The starting design is a nanobody that lays its CDR3 loop along an extended stretch near the N-terminus of the target, a Kribbella protein containing an Lrp/AsnC ligand binding domain. Every complex here is a model, and every binding outcome is a prediction drawn from such models, with nothing measured.

Target sequence: MGTVSTSTRLRSAGRPVAAWVRLRPGPNQIPKIVALAERTPEVVECHRISGEDCFLIRVQVAEIAALETVLDNFQVHGQTTSSFVVSTPVPPRSVPLSAG

Starting nanobody, numbered straight along the chain: QVKLQESGGGLVQPGGSLRLSCASSVPVSSLDAMGWYRQAPGKQRELVAGILKSGFTMYADSVKGRFTISRDDAKNTVFLQMNSLTTEDTAVYYCNAQLIVGGRIYSYWGQGTQVTVSS

Structure prediction before any mutation:
Amino acid sequence: MGTVSTSTRLRSAGRPVAAWVRLRPGPNQIPKIVALAERTPEVVECHRISGEDCFLIRVQVAEIAALETVLDNFQVHGQTTSSFVVSTPVPPRSVPLSAG
Amino acid sequence: QVKLQESGGGLVQPGGSLRLSCASSVPVSSLDAMGWYRQAPGKQRELVAGILKSGFTMYADSVKGRFTISRDDAKNTVFLQMNSLTTEDTAVYYCNAQLIVGGRIYSYWGQGTQVTVSS
């Protein structure tokens, strides 16, 4: 009885695994972080948030293994703290427009 | 080819503990990720706990604080310590290993081990 195996592309269109990455930039790293986020297909959102020089980055990948490479690339530019998305009780939705 | 063998499943009363083991045919330190998934009857397979090559761990919300994933590189084994079990934890538990090669993620699965929590 052998082990069952499957494979999927690293940048699969189906990306059910999501994580939020908070990144505190190192010195002079902000432009490099922006450029990295722009060229990283797994990054679906990248925000500068107030309070501290902090990036909030949403990453979506096909499998948990793909998180490591994305995290490693960002860790070159600062300190990261990552949280796996365990559920989405309120899915992203549009803000209602005024009745008109 | 990565081969995985789970062990440690069984029948346990609510509030009890079990420790699952997953032996790997290759060094676990060479794998990009390992994890435990479970599938209860009529439900989709779900991630329970994962561990990345870096040692970063992640858990489903339903098991956080009760389950602990760990890796023993010397034994080529990944463990799942399951404490404070409830009937909702009843499922087949699958060990999974992942390896990134040439732009693809290869997943390898064990045959699974049954965990039954019953009073």

CDR3 and the framework just after it pair backbone to backbone with the target's Val4, Thr6, Thr8 and Leu10. The binder's Ala33 and Gln98 meet the start of a target helix, around Glu63, Ile64 and Ala65, while CDR2 reaches Glu68 on that helix and Ser82 and Phe84 on a strand. Each trial swaps binder residues in the best design so far, which we call the baseline.

The first trial combines Leu52 to Phe, Ser54 to Asp and Ile105 to Tyr. Leu52 and Ser54 both contact the target's Glu68, and Ile105 lies against its Thr8, Leu10, Glu63 and Ala66. With these swaps, predicted affinity falls. No reliable pose emerges. The rings may crowd the interface, or Asp54 may repel Glu68, but we cannot separate the effects.

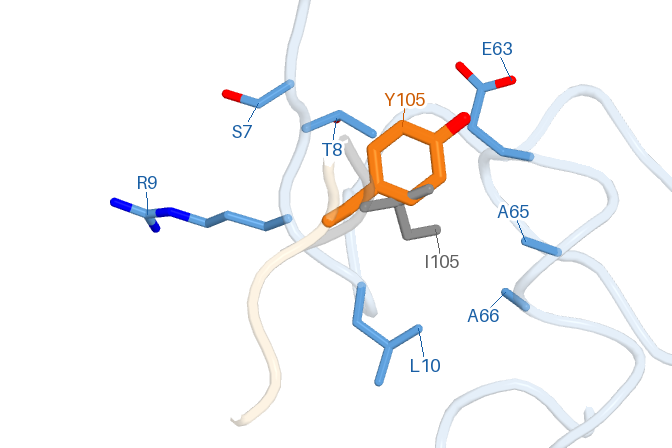
Ile105 to Tyr, overlaid on the earlier pose near the target's Thr8, Leu10 and Glu63, with the old side chain gray, the new one orange and target residues blue. Each close-up shows one of several predicted models, with close polar atoms joined by dashes; only those that persist from model to model count as bonds in the text.

Next is Arg104 to Asn. The arginine hydrogen-bonds to the target's Ser7 and rests on Thr8, close to the like-charged Arg9. The result is a looser predicted binder than the baseline. Its placement is uncertain; perhaps asparagine is too short to lie along the target strand.

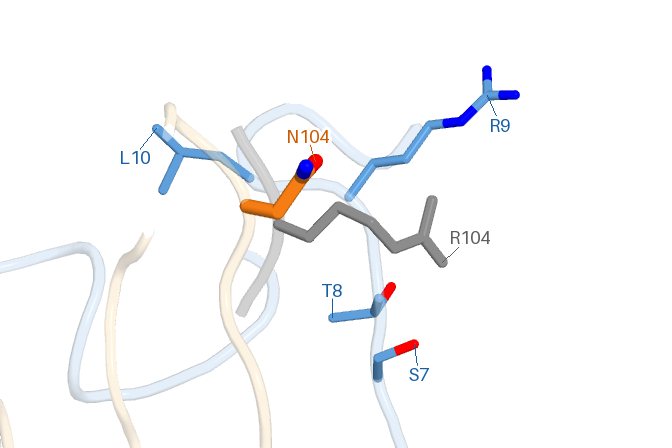
Arg104 to Asn, overlaid on the earlier pose beside the target's Ser7, Thr8 and Arg9.

Ser107 pairs through its backbone with the target's Thr6. If we swap Ser107 to Tyr, binding is expected to weaken. The model settles on no clear arrangement, possibly because a broad ring fits poorly beside the paired strands.

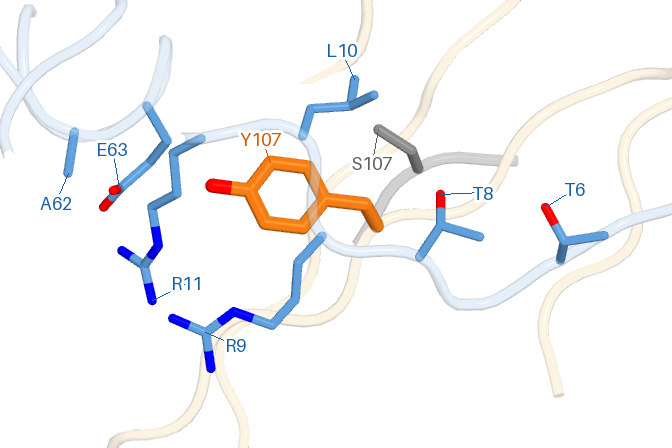
Ser107 to Tyr, with the target's Thr6, Thr8 and Glu63.

Now take Asp32 to Tyr, Lys53 to Ile and Ser54 to Asn. Asp32 grazes the target's Ala65, Lys53 grazes Glu68, and Ser54 hydrogen-bonds to Glu68. After these swaps, the binder is predicted to hold more loosely. There is no trustworthy pose to inspect. Losing the serine hydroxyl could matter, though its companions are suspects too.

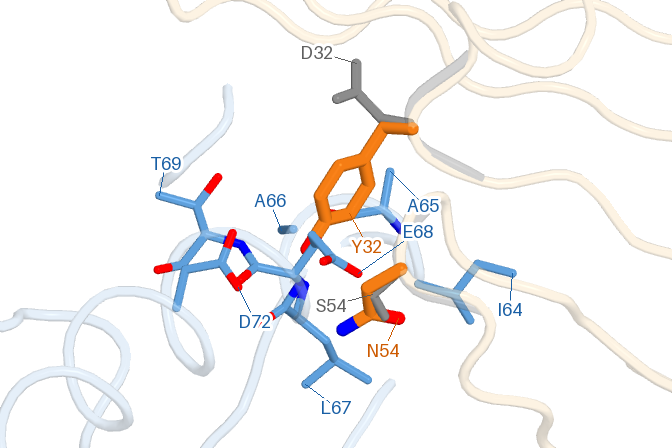
Asp32 to Tyr and Ser54 to Asn, overlaid on the earlier pose near the target's Ala65 and Glu68.

The next trial brings Gln98 to Asn, Arg104 to Gly and Ile105 to Val. Gln98 hydrogen-bonds to the target's Glu63 and the backbone of Ile64 and Ala65, and the other two lie along Thr8. The computed verdict is a step back from the baseline. The pose is unresolved. Shortening all three may remove too much contact, but no single swap can be blamed.

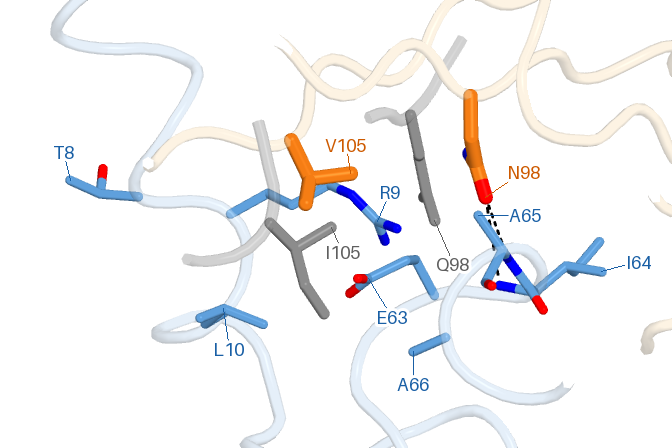
Ile105 to Val and Gln98 to Asn, with the target's Thr8, Leu10 and Glu63 through Ala66.

In CDR2, Phe56 rests against the target's Ser82. Phe56 to Arg, compared with the baseline, is predicted to enhance affinity. The arginine forms salt bridges with the target's Glu68 and Asp72, lies against Leu71 and hydrogen-bonds to Gln75. The pose shifts, pairing the binder's Tyr59 with the target's Phe84 while CDR3 gives up some contact with Leu10. A long, positive side chain appears well matched to this acidic helix face. Arg56 joins the baseline.

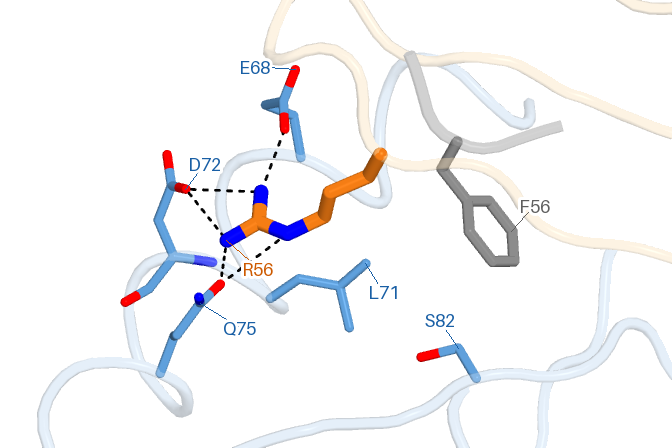
Phe56 to Arg, with the target's Glu68, Leu71, Asp72, Gln75 and Ser82.

Gly103 now has no steady partner on the target. With Gly103 to Asp, predicted affinity rises. The aspartate makes a salt bridge with the target's Arg9, and its backbone pairs with Leu10. The pose moves again, restoring the backbone bond from the binder's Ile105 to the target's Thr8 at the expense of the Tyr59 pairing. Opposite charges may help seat CDR3, and we keep Asp103.

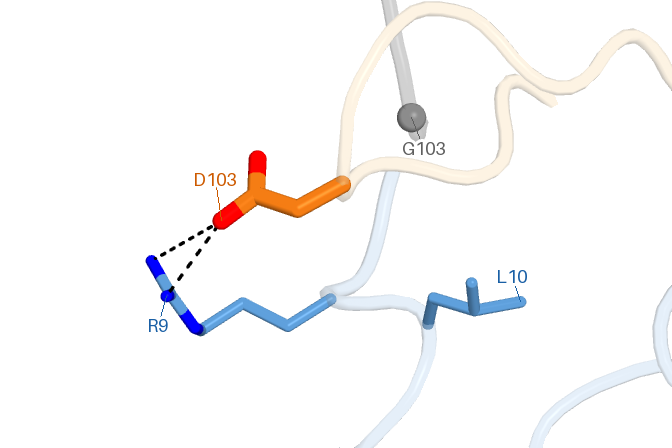
Gly103 to Asp, beside the target's Arg9 and Leu10.

We turn to Ile100 to Phe, where the isoleucine touches the target's Ala65. This gives a looser predicted binder than the baseline. Yet the ring reaches the target's Arg9 and Ala66 as well as Ala65, and the Tyr59 pairing returns. The contacts do not explain the loss.

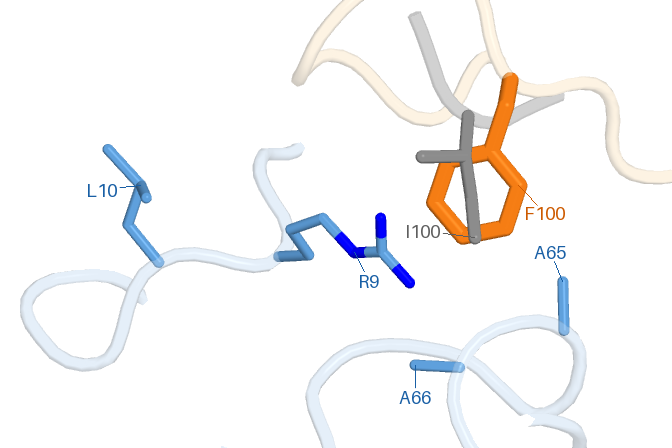
Ile100 to Phe, with the target's Arg9, Leu10, Ala65 and Ala66.

Gln98 currently hydrogen-bonds to the target's Glu63 and the backbone of Ala65. If Gln98 to Asn is introduced alone, binding is expected to improve. Asparagine keeps those bonds and reaches the backbone of Ile64, while the binder's Tyr37 and Leu47 close onto that same target residue. The shorter amide probably lets the helix sit more snugly. Asn98 is carried forward, although it belonged to a losing combination on an earlier baseline.

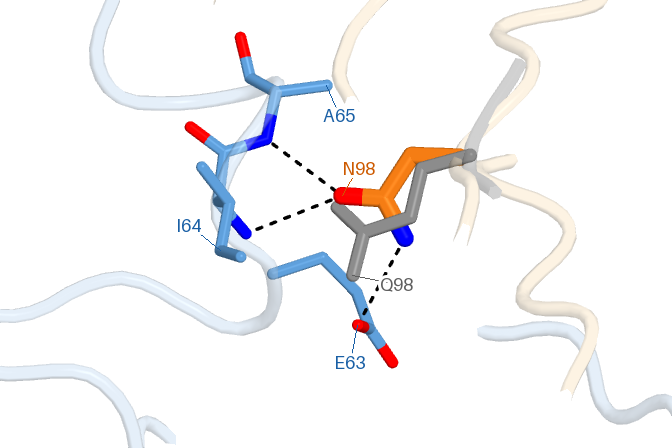
Gln98 to Asn, with the target's Glu63, Ile64 and Ala65.

In CDR1, Ala33 sits against the target's Ile64 and Ala65. After Ala33 to Met, the binder is predicted to bind far more loosely. No dependable pose is found. A methyl group already touches the helix here, so there is probably no room for methionine.

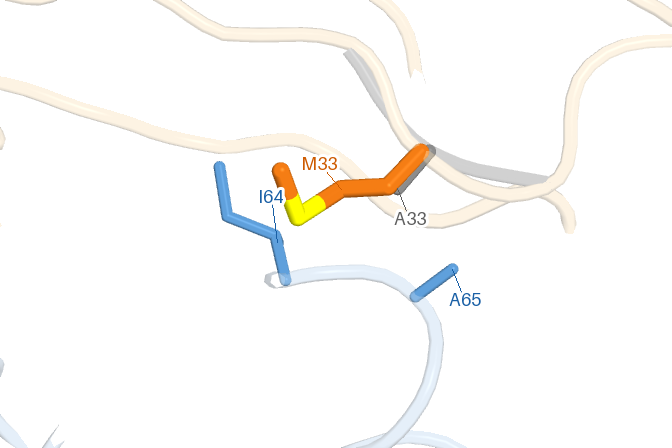
Ala33 to Met, overlaid on the earlier pose by the target's Ile64 and Ala65.

Next come Met58 to Ile, Asn96 to Lys and Tyr108 to Gln. Met58 contacts the target's Leu67, Ser82 and Phe84, Asn96 only brushes Glu63 and Ile64, and Tyr108 lies on Thr3 and Ser5. The computed verdict is an improvement on the baseline. Ile58 covers the target's Ser82 through Phe84, Lys96 forms a salt bridge with Glu63, and Gln108 hydrogen-bonds to the backbone of Val4, though nearby framework bonds are lost. The charge pair is a plausible contributor, but the credit belongs to the group, and all three stay.

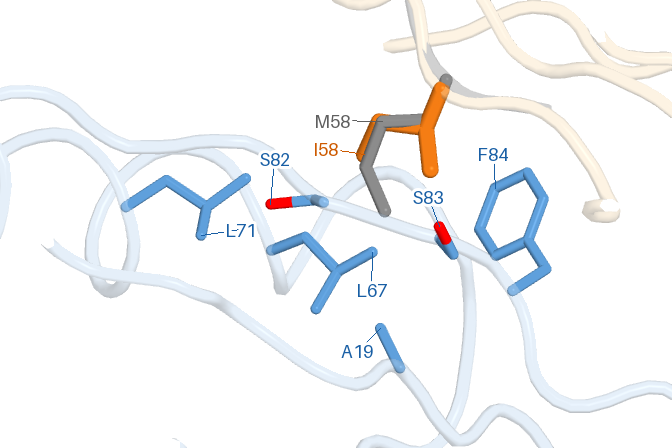
Met58 to Ile, with the target's Leu67 and Ser82 through Phe84.

Arg104 still contacts the target's Ser7 and Thr8. Arg104 to Met is predicted to roughly preserve the baseline's affinity. Methionine loses the hydrogen bond but lies along the target's Ser7, Thr8 and Arg9. Given the earlier asparagine result, length may matter more here than charge. The baseline keeps arginine.

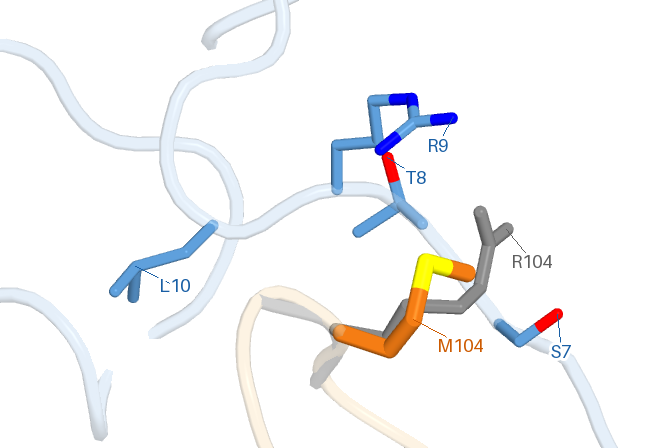
Arg104 to Met, along the target's Ser7 through Leu10.

Consider Ile100 to Leu, Asp103 to Glu and Gln108 to Glu. These positions touch the target's Ala65, Leu10 and Val4, respectively. With these swaps, predicted affinity stays about where it was. Leu100 adds contact with the target's Arg9, Glu103 pairs with the backbone of Arg9 instead of Leu10, and Glu108 touches Gly2. Neighboring CDR3 contacts with Ser7 and Thr8 disappear, so gains and losses may cancel. The baseline stands.

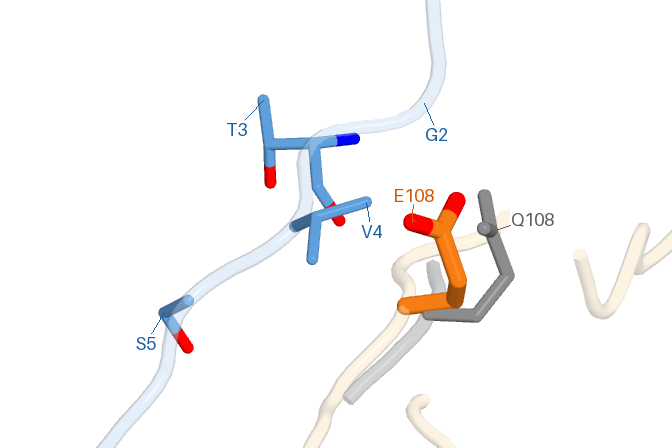
Gln108 to Glu, near the target's Gly2 through Ser5.

Now we test Asn98 to Val, replacing the amide that bonds to the target's Glu63 and the backbone of Ile64 and Ala65. The variant is a looser predicted binder than the baseline. Valine still touches Glu63 and Ala65 but makes none of those hydrogen bonds, and packing around the target's Ile64 thins. The site seems to need a polar partner.

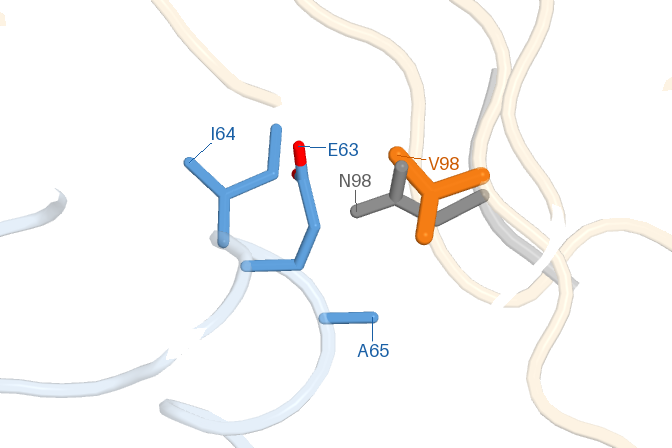
Asn98 to Val, with the target's Glu63, Ile64 and Ala65.

Back at Ile100, the contact is with the target's Ala65. If we swap Ile100 to Val, binding is expected to stay about the same. Valine hardly reaches Ala65, suggesting that this contact contributes little. Isoleucine remains.

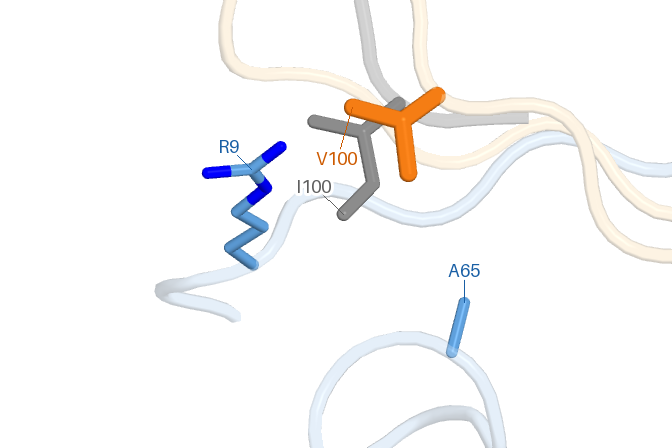
Ile100 to Val, near the target's Arg9 and Ala65.

Another trial joins Ala33 to Ser, Ile105 to Pro and Gln108 to Tyr. Ala33 touches the target's Ile64 and Ala65, Ile105 pairs with Thr8 and packs against Leu10 and Glu63, and Gln108 bonds to Val4. After these swaps, predicted binding is much looser. Ser33 keeps its contacts, but Pro105 only skims the target's Glu63, Tyr108 finds no steady partner, and the pose shifts as other CDR3 contacts go. Proline lacks the backbone NH used in strand pairing, making it the likeliest cause, though it is not tested alone.

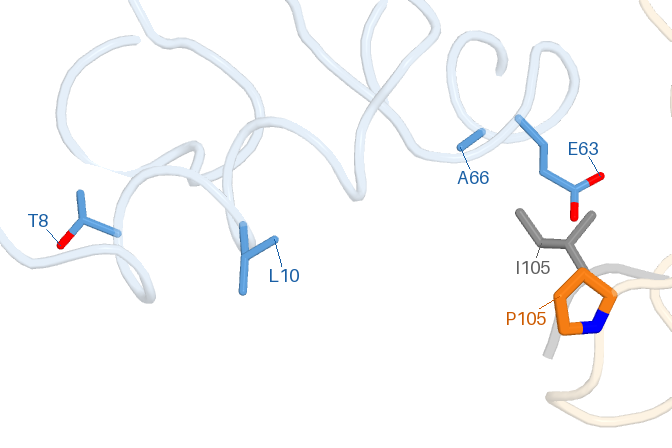
Ile105 to Pro, with the target's Thr8, Leu10, Glu63 and Ala66.

Leu52 now nestles against the target's Ile64, Leu67 and Glu68. For Leu52 to Asn, the computed verdict is a large drop from the baseline. The model cannot place the binder with confidence. A polar amide is probably a poor substitute on this largely hydrophobic patch.

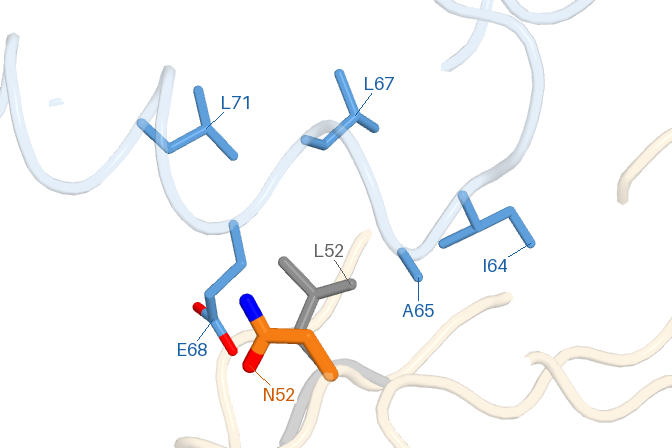
Leu52 to Asn, overlaid on the earlier pose near the target's Ile64, Leu67 and Glu68.

Ser107 holds the target's Thr6 through backbone pairing and a further hydrogen bond. Ser107 to Lys is predicted to leave affinity about level with the baseline. Lysine keeps the pairing and reaches the target's Glu63 for a salt bridge, while some packing on Ile64 is lost. A flexible chain seems to fit where tyrosine did not, but the binder's Lys96 already engages Glu63, so another charge may add little. Serine stays.

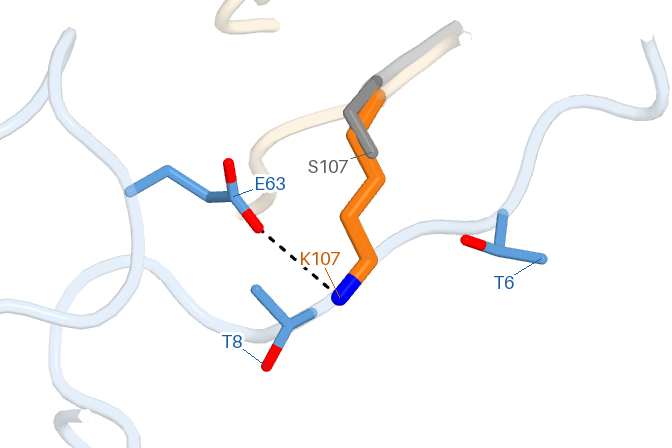
Ser107 to Lys, with the target's Thr6, Thr8 and Glu63.

The best design overall therefore carries Phe56 to Arg, Met58 to Ile, Asn96 to Lys, Gln98 to Asn, Gly103 to Asp and Tyr108 to Gln. It is predicted to bind far better than the start, with a confidently modeled interface.

Final nanobody: QVKLQESGGGLVQPGGSLRLSCASSVPVSSLDAMGWYRQAPGKQRELVAGILKSGRTIYADSVKGRFTISRDDAKNTVFLQMNSLTTEDTAVYYCKANLIVGDRIYSQWGQGTQVTVSS

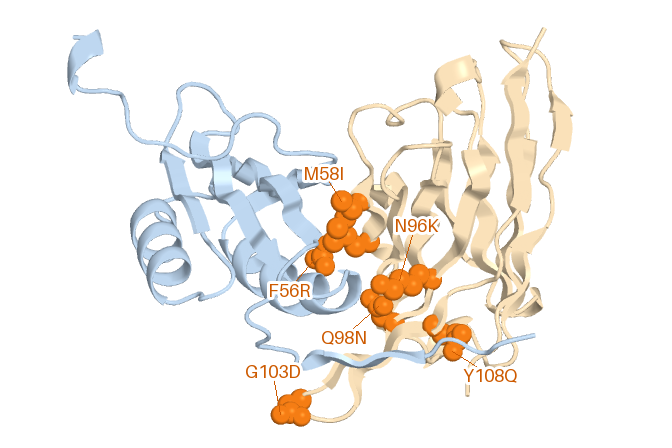
The whole final complex, with the target pale blue, the binder pale orange and side chains that differ from the start as orange spheres.

So what does this target want? Along its acidic helix, the predictions favor a long, positive side chain at binder position 56, facing Glu68 and Asp72, and a short amide at 98, capping the exposed backbone of Ile64 and Ala65. They favor a small residue at 33 and a hydrophobic one such as leucine at 52, both against the target's Ile64. The binder's Lys96, Ile58 and Gln108 have support only as a group, and its Ser54, bonded to the target's Glu68, is never changed alone.

Along the target's N-terminal strand, the predictions favor intact CDR3 backbone pairing, with a long side chain at 104 and isoleucine retained at 105. Aspartate is favored at 103, although its salt bridge to the target's Arg9 does not persist in the final model. They argue against bulk at 33, a polar residue at 52, valine at 98, aromatic rings at 100 and 107, and probably proline within the paired stretch.